# A minibinder against a Pseudomonas heme-binding protein

## The starting design and how it sits

The starting design is a 74-residue minibinder that lays its β-strands across helices and loops of a heme-binding protein from an unclassified Pseudomonas. All structures and binding changes here are computational predictions, not experimental observations.

Target sequence: MSRFHTLLFIGLMSLGGHSFGQVPSQTRPSLGFDAALKLATETRQACQRMGFSVAVSVVDRQALPLVLLVSDDAFAHARKTSERKARTAASRRAPTADILDANDHEQSLGVAFHAIGLTTLSGGLPVVHDNQYIGGVGVAGAPGQNALGQDFDTLCAEAGIKSIGAQWAAAKEAKE

Starting binder sequence: MSLKKYKAKGTNGKTYKVELFLNDEDPDDIVFAVVTKKGKRVDAGLKGDDEDEYTLLYTDAKSQERLNLTFKKN

Here is the predicted structure of the unmutated complex.
């Protein structure tokens, strides 16, 4: 956060896209286990406080599994559904609620997504920290919506994400 | 994988449109269940099933009623 480091070069060549003399490895932040466990635990607790027994899946930046919590009374399909929601949110870098068009469930998007282990159901959120997409969380087992039309599964995921100081959307940059 | 549509009776006496997305190779592997209302799909939970029926748990957003939705297997 030093203002004085930005003036040393006209900086355009340091945008990171052109590293002279090497094939760079990729270093990207990804959600770690301890944060994923806290996220999952707080997500489950939020749903439990609303009277729901849920499955919660947390995945890293590459949608690889980190944590799966399954409440004792969770629905028979809740585990698999929570996993699909987490993978979808991490992969699309968007809430799965953004896919809730009825045609998407039945048409090529819904068919293709479910065929490869994704889903079009709401209840998945990306995990964002410092404007980086570092993973995803999916919640299944809190069906329906509150009186404001908000999905209970999504509200649980929001609570978990907030508990680790993260967000579910990167800030939009004002440039082209 | 196949999507099957049903009409379910809620414990409030009302009828709901329900869709199950099923793994055709494993009928016990239900991928998801939704209630469809005015073109919008809302997640529902498979609470249980027996030989003859499915039972889903659903919260109606308007009334905030927590309902069991029951319907026959094919």
């Amino acid at each position: 956060m030093s203002r004085f480091h930005t003036l040393l070069f006209i900086g355009l060549m340091s945008l990171g896209g052109h590293s002279f003399g090497q094939v760079p490895s990729q270093t990207r932040p990804s959600l770690g286990f301890d944060a994923a466990l806290k996220l999952a635990t707080e997500t489950r607790q939020a749903c439990q406080r609303m009277g729901f027994s849920v499955a919660v899946s947390v995945v890293d930046r590459q949608a690889l599994p980190l944590v799966l919590l399954v409440s004792d009374d969770a629905f028979a399909h809740a585990r698999k559904t929570s996993e699909r929601k987490a993978r979808t949110a991490a992969s699309r870098r968007a809430p799965t609620a953004d896919i809730l068009d009825a045609n998407d469930h039945e048409q090529s998007l819904g068919v293709a997504f479910h065929a490869i282990g994704l889903t079009t159901l709401s209840g998945g959120l990306p995990v964002v920290h410092d404007n980086q997409y570092i993973g995803g969380v999916g919640v299944a087992g809190a069906p329906g919506q509150n009186a404001l039309g908000q999905d209970f599964d999504t509200l649980c995921a929001e609570a978990g994400i907030k508990s680790i100081g993260a967000q579910w959307a990167a800030a939009k940059e004002a440039k082209e | 994988m196949s999507l099957k549509k049903y009409k379910a009776k809620g414990t409030n006496g009302k009828t709901y449109k329900v869709e199950l997305f099923l793994n055709d190779e494993d009928p016990d592997d239900i991928v998801f269940a939704v209630v469809t209302k005015k073109g919008k799909r809302v997640d529902a939970g498979l609470k249980g099933d027996d030989e003859d029926e499915y039972t889903l748990l659903y919260t109606d957003a308007k009334s905030q009623e927590r309902l069991n939705l029951t319907f026959k297997k094919n």

Strand 4 of the binder runs beside the target loop containing G144 and Q145. Strand 3 faces target H114 and L121, while strands 6 and 7 reach target F52, F75 and F152. Each design below is made from the baseline, meaning the best design so far, and is compared with it.

## Strands 4 and 7 beside the target's G144 loop

The first change is D43H. Binder D43, on strand 4, forms a salt bridge with target K85 and a backbone hydrogen bond with G144, but also sits near the like charge of D153. With D43H, the predicted affinity of the binder for the target falls. The model cannot place this design reliably, so its contacts are unknown. The ring may be too bulky for the site.

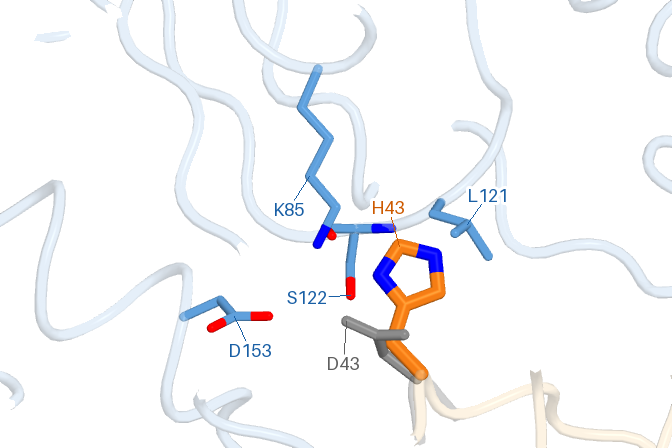
D43H laid onto the baseline pose, with the old side chain in gray, the new one in orange, and target K85, L121, S122 and D153 in blue. Each close-up shows one of several predicted models, with close polar atoms joined by dashes; the text counts only contacts that most of the models share.

Q64M replaces a strand 7 glutamine that hydrogen-bonds to the backbone of target Q145 and rests against N146 and A147. The change is predicted to destabilize the complex. No dependable pose emerges, but methionine lacks the amide, so losing that hydrogen bond is a plausible cause.

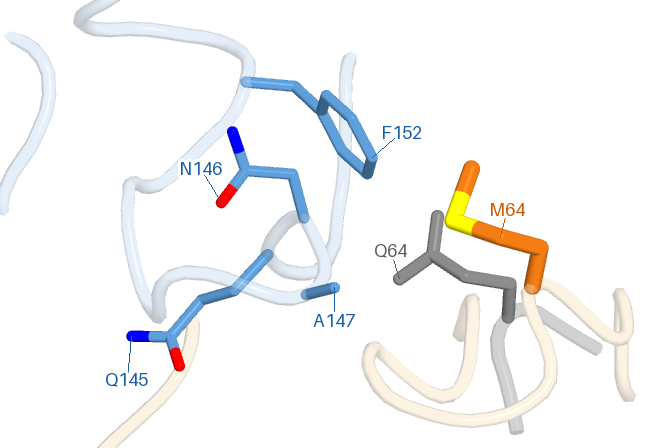
Q64M with target Q145, N146, A147 and F152.

## Strands 1, 3 and 4, around target E106 and L121

F32T changes a strand 3 phenylalanine that lies against target L121. The computed binding call is a loss. The binder's placement becomes uncertain; perhaps threonine gives up a hydrophobic contact and offers nothing in return.

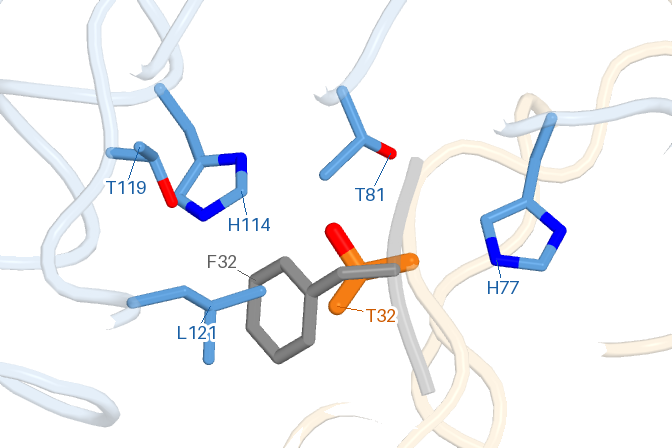
F32T with target H77, T81, H114, T119 and L121.

D43V returns to the binder aspartate between target K85 and D153. With valine here, the modelled affinity falls, and the binder finds no clear position. Valine removes the charge repulsion but cannot hydrogen-bond through its side chain, which probably suits these polar surroundings poorly.

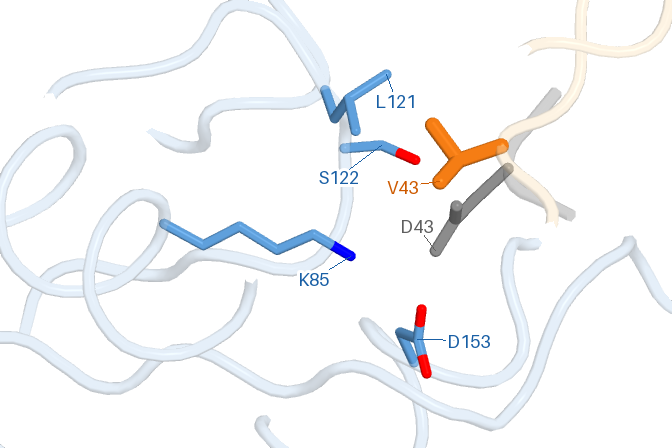
D43V laid onto the baseline pose, with target K85, L121, S122 and D153.

L3G removes a strand 1 side chain that touches target E106. The predicted result is a less stable complex, with no trustworthy contacts to inspect. Glycine is flexible and a poor strand former, so it may loosen the binder's sheet as well as give up the contact.

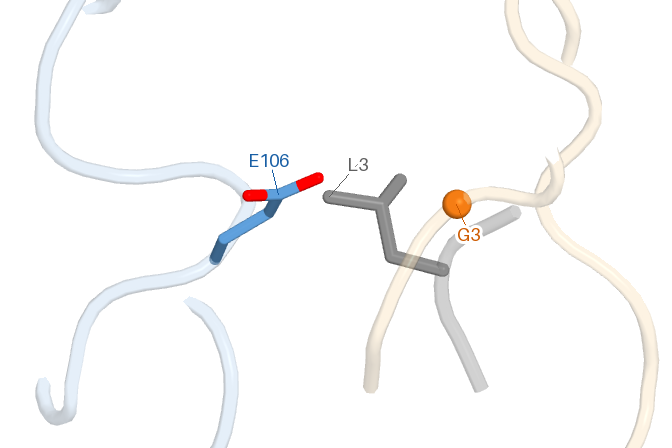
L3G with target E106.

The next design combines F32L and Y58L. Binder F32 contacts target L121, while Y58, on strand 6, only grazes target P143. The binding prediction for the pair is a loss. The pose is unresolved, and although both changes remove an aromatic ring, neither can be singled out as the cause.

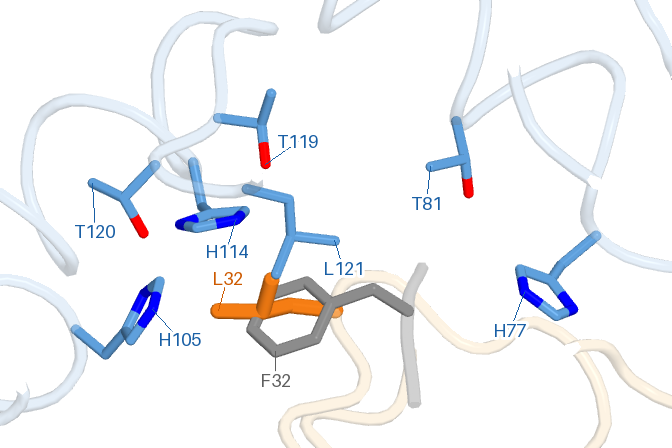
F32L laid onto the baseline pose, with target H77, T81, H105, H114, T119, T120 and L121.

A44R changes a loop alanine just after strand 4 that makes only glancing contact with target H77 and P143. With A44R, the expected affinity drops. The model settles on no arrangement, possibly because a long, charged side chain has too little room beside the target loop.

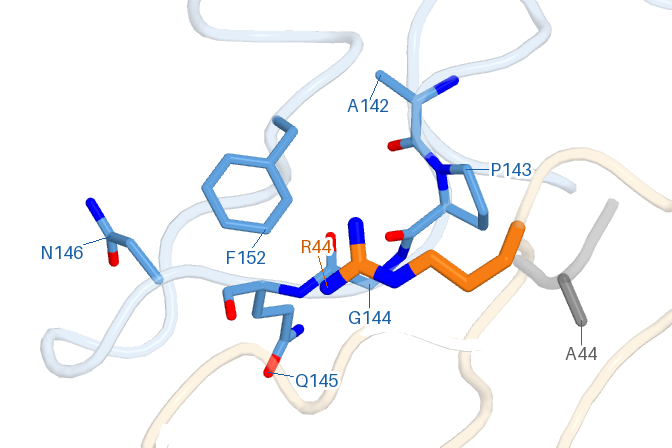
A44R laid onto the baseline pose, with target A142, P143, G144, Q145, N146 and F152.

D43N, still made on the starting design, replaces the aspartate that pairs with target K85 and lies near D153. It is predicted to stabilize the complex, and this design becomes the baseline. Binder N43 keeps the backbone bond to target G144 and adds hydrogen bonds to D153 and to S122, including its backbone. Elsewhere, binder Y58 gains contact with target G144, while binder D29 and L57 lose their packing against target K80 and P143, respectively.

The likely explanation is that asparagine keeps the shape of aspartate while turning a repulsion into a hydrogen bond, which outweighs the lost salt bridge. Histidine and valine also remove the negative charge, so that alone appears insufficient.

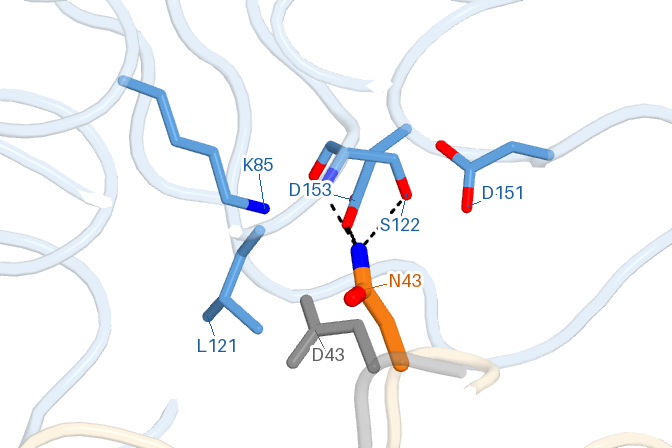
D43N with target K85, L121, S122, D151 and D153.

F32H and V42T are made together on the D43N baseline. Here binder F32 touches target H105, H114 and L121, and binder V42 lies along target G144 and Q145. The computed call is a large loss, and the design has no reliable pose. Both changes make a nonpolar contact more polar, which may be costly, but their effects cannot be separated.

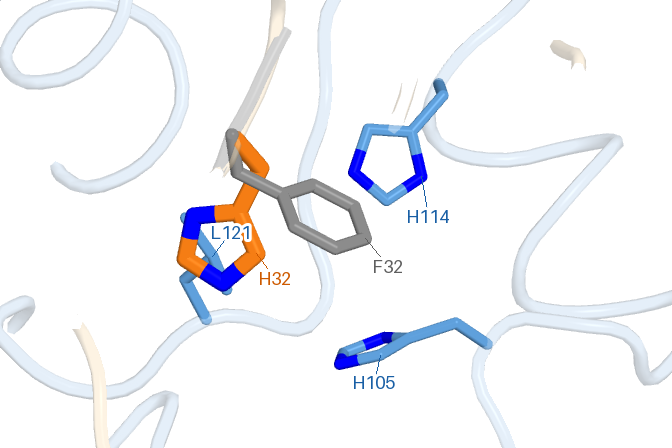
F32H laid onto the baseline pose, with target H105, H114 and L121.

L3H replaces the binder leucine beside target E106. With this change, the predicted affinity falls sharply, and the placement is too uncertain to read contacts from. Together with L3G, this suggests that leucine's nonpolar bulk supports either the contact or the binder's own fold.

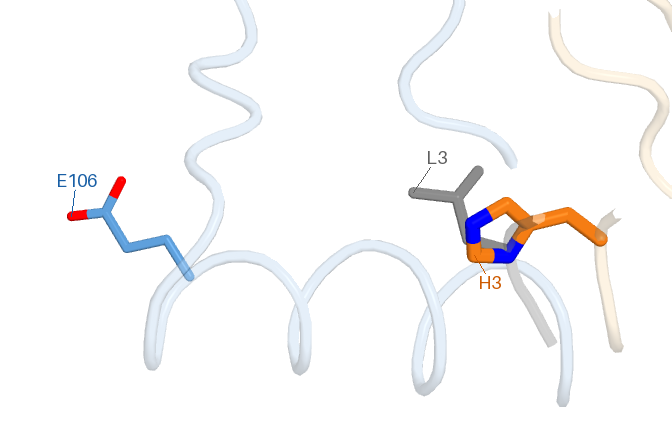
L3H with target E106.

## Strands 6 and 7 at the target's phenylalanines

T59L changes a strand 6 threonine that, in this baseline, hydrogen-bonds to the backbone of target P143 and touches F152. In the model it strongly destabilizes the complex, leaving no well-defined pose. Leucine lacks both the hydroxyl and the strand-favoring β-branch of threonine, and losing the two together may be the problem.

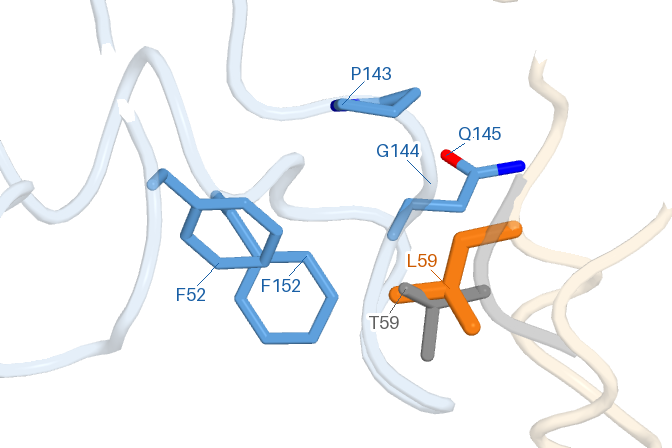
T59L with target F52, P143, G144, Q145 and F152.

L57I and R66W come as a pair. Binder L57 sits against target F75, while binder R66 hydrogen-bonds to the backbone of target M50 and leans on F52. The predicted binding call is a large loss. Without a credible pose, contacts do not explain the result or show which change is responsible.

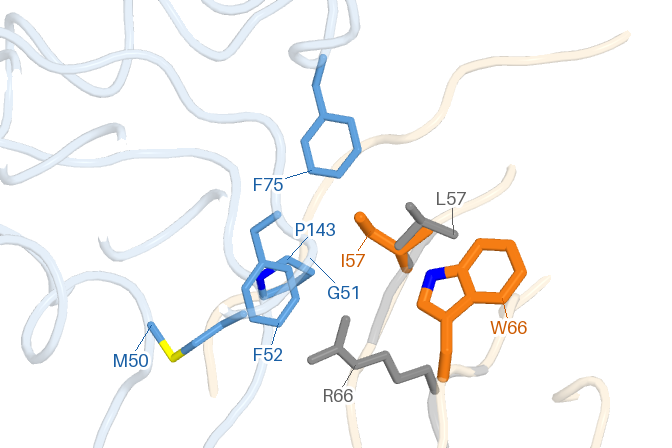
R66W and L57I laid onto the baseline pose, with target M50, G51, F52, F75 and P143.

## The sheet face and the loop before strand 3

F32P puts proline in place of the strand 3 phenylalanine that touches target H105, H114 and L121. With F32P, the predicted affinity rises greatly, and the baseline now carries D43N and F32P. Binder P32 rests against target H77. Further away, binder M1 meets target A115, binder F21 meets target G110, and binder D26 forms a salt bridge with target K80.

Proline often disrupts strands, but here its compact ring and restricted backbone may let the sheet settle differently against the target helices. Smaller size alone is an unlikely explanation, since threonine fares worse than phenylalanine, although that comparison is made without D43N.

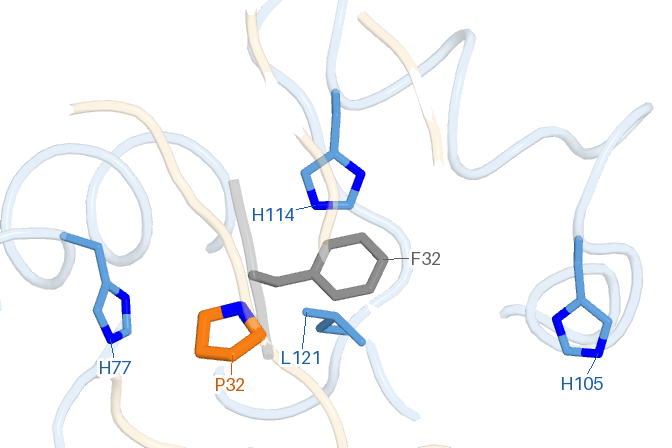
F32P with target H77, H105, H114 and L121.

The next design pairs A33T with T59I. Binder A33 only brushes target L121, and binder T59 bonds to the backbone of target P143 and touches F152. The pair is predicted to stabilize the complex, and both changes join the baseline. Binder T33 now sits against target L121, as does binder F21. Binder I59 gives up the hydrogen bond but contacts both target F52 and F152, while binder R66 loses its contact with F52.

Both new residues are β-branched, so they probably add packing while suiting their strands. That could explain the contrast with T59L, but the baseline differs and neither change is tested alone.

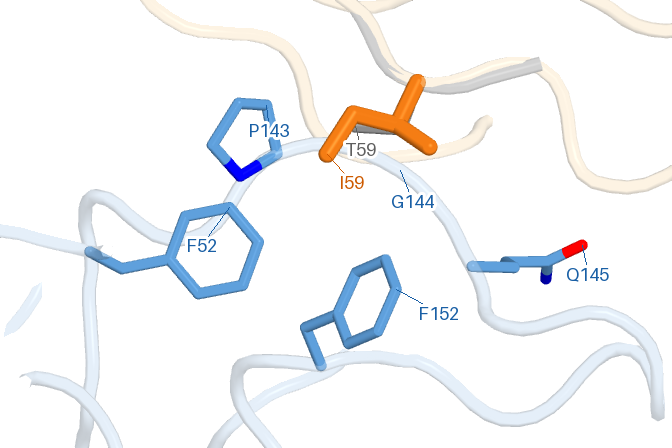
T59I with target F52, P143, G144, Q145 and F152.

D29F and G45A are made together. Binder D29, in the loop before strand 3, by now lies against target K80 and forms salt bridges with K80 and R84. Binder G45, on strand 5, scarcely reaches target F75, H77 and P143. The computed call is a large loss, so the baseline stays as it is.

Binder F29 touches target K80 and R84 but cannot pair with their charges, and binder A45 contacts target F75 and P143. Binder F21 and R41 both lose contact with target L121, and R41 loses a salt bridge to target D101. The missing charge pairs are a likely cause, though the added methyl at position 45 could also shift the sheet.

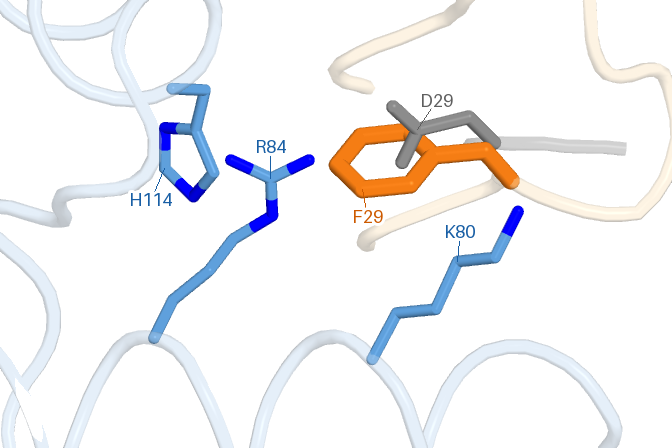
D29F with target K80, R84 and H114.

## The whole interface

The best design carries F32P, A33T, D43N and T59I. It is predicted to bind far better than the starting design, and its interface is modelled with confidence.

Final binder sequence: MSLKKYKAKGTNGKTYKVELFLNDEDPDDIVPTVVTKKGKRVNAGLKGDDEDEYTLLYIDAKSQERLNLTFKKN

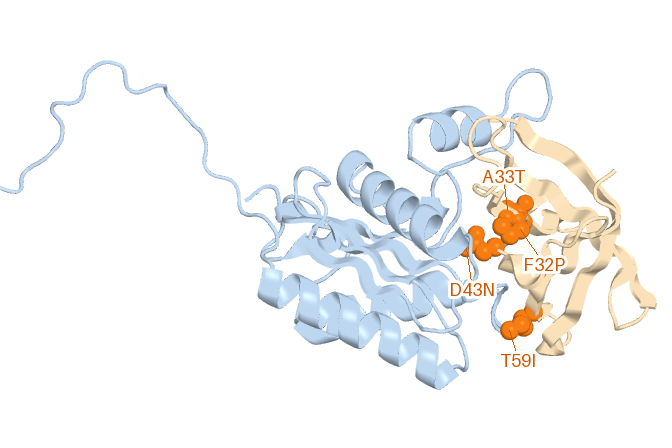
The final complex, with the target in pale blue, the binder in pale orange and the side chains that differ from the start as orange spheres.

At the polar center of the site, the predictions favor a small neutral amide at binder position 43, bonding to target S122 and D153 while its backbone pairs with G144. Binder V42, Y58, A61 and Q64 line the target loop from G144 to A147, with glutamine preferred to methionine at 64.

Around this center, they favor close, largely nonpolar packing: binder P32 and L46 on target H77, binder F21 and T33 on target L121, binder L57 on target F75, and binder I59 on target F52 and F152. The support for T33 and I59 applies to them as a pair. Complementary charges complete the interface, with binder D26 and D29 at the target's K80 and R84 patch, and binder R41 at target D101 and D104.

The predictions argue against histidine or valine at binder position 43, glycine or histidine at 3, threonine at 32, arginine at 44 and leucine at 59. Less directly, the paired changes suggest keeping the acid at 29, the glycine at 45 and the nonpolar side chain at 42.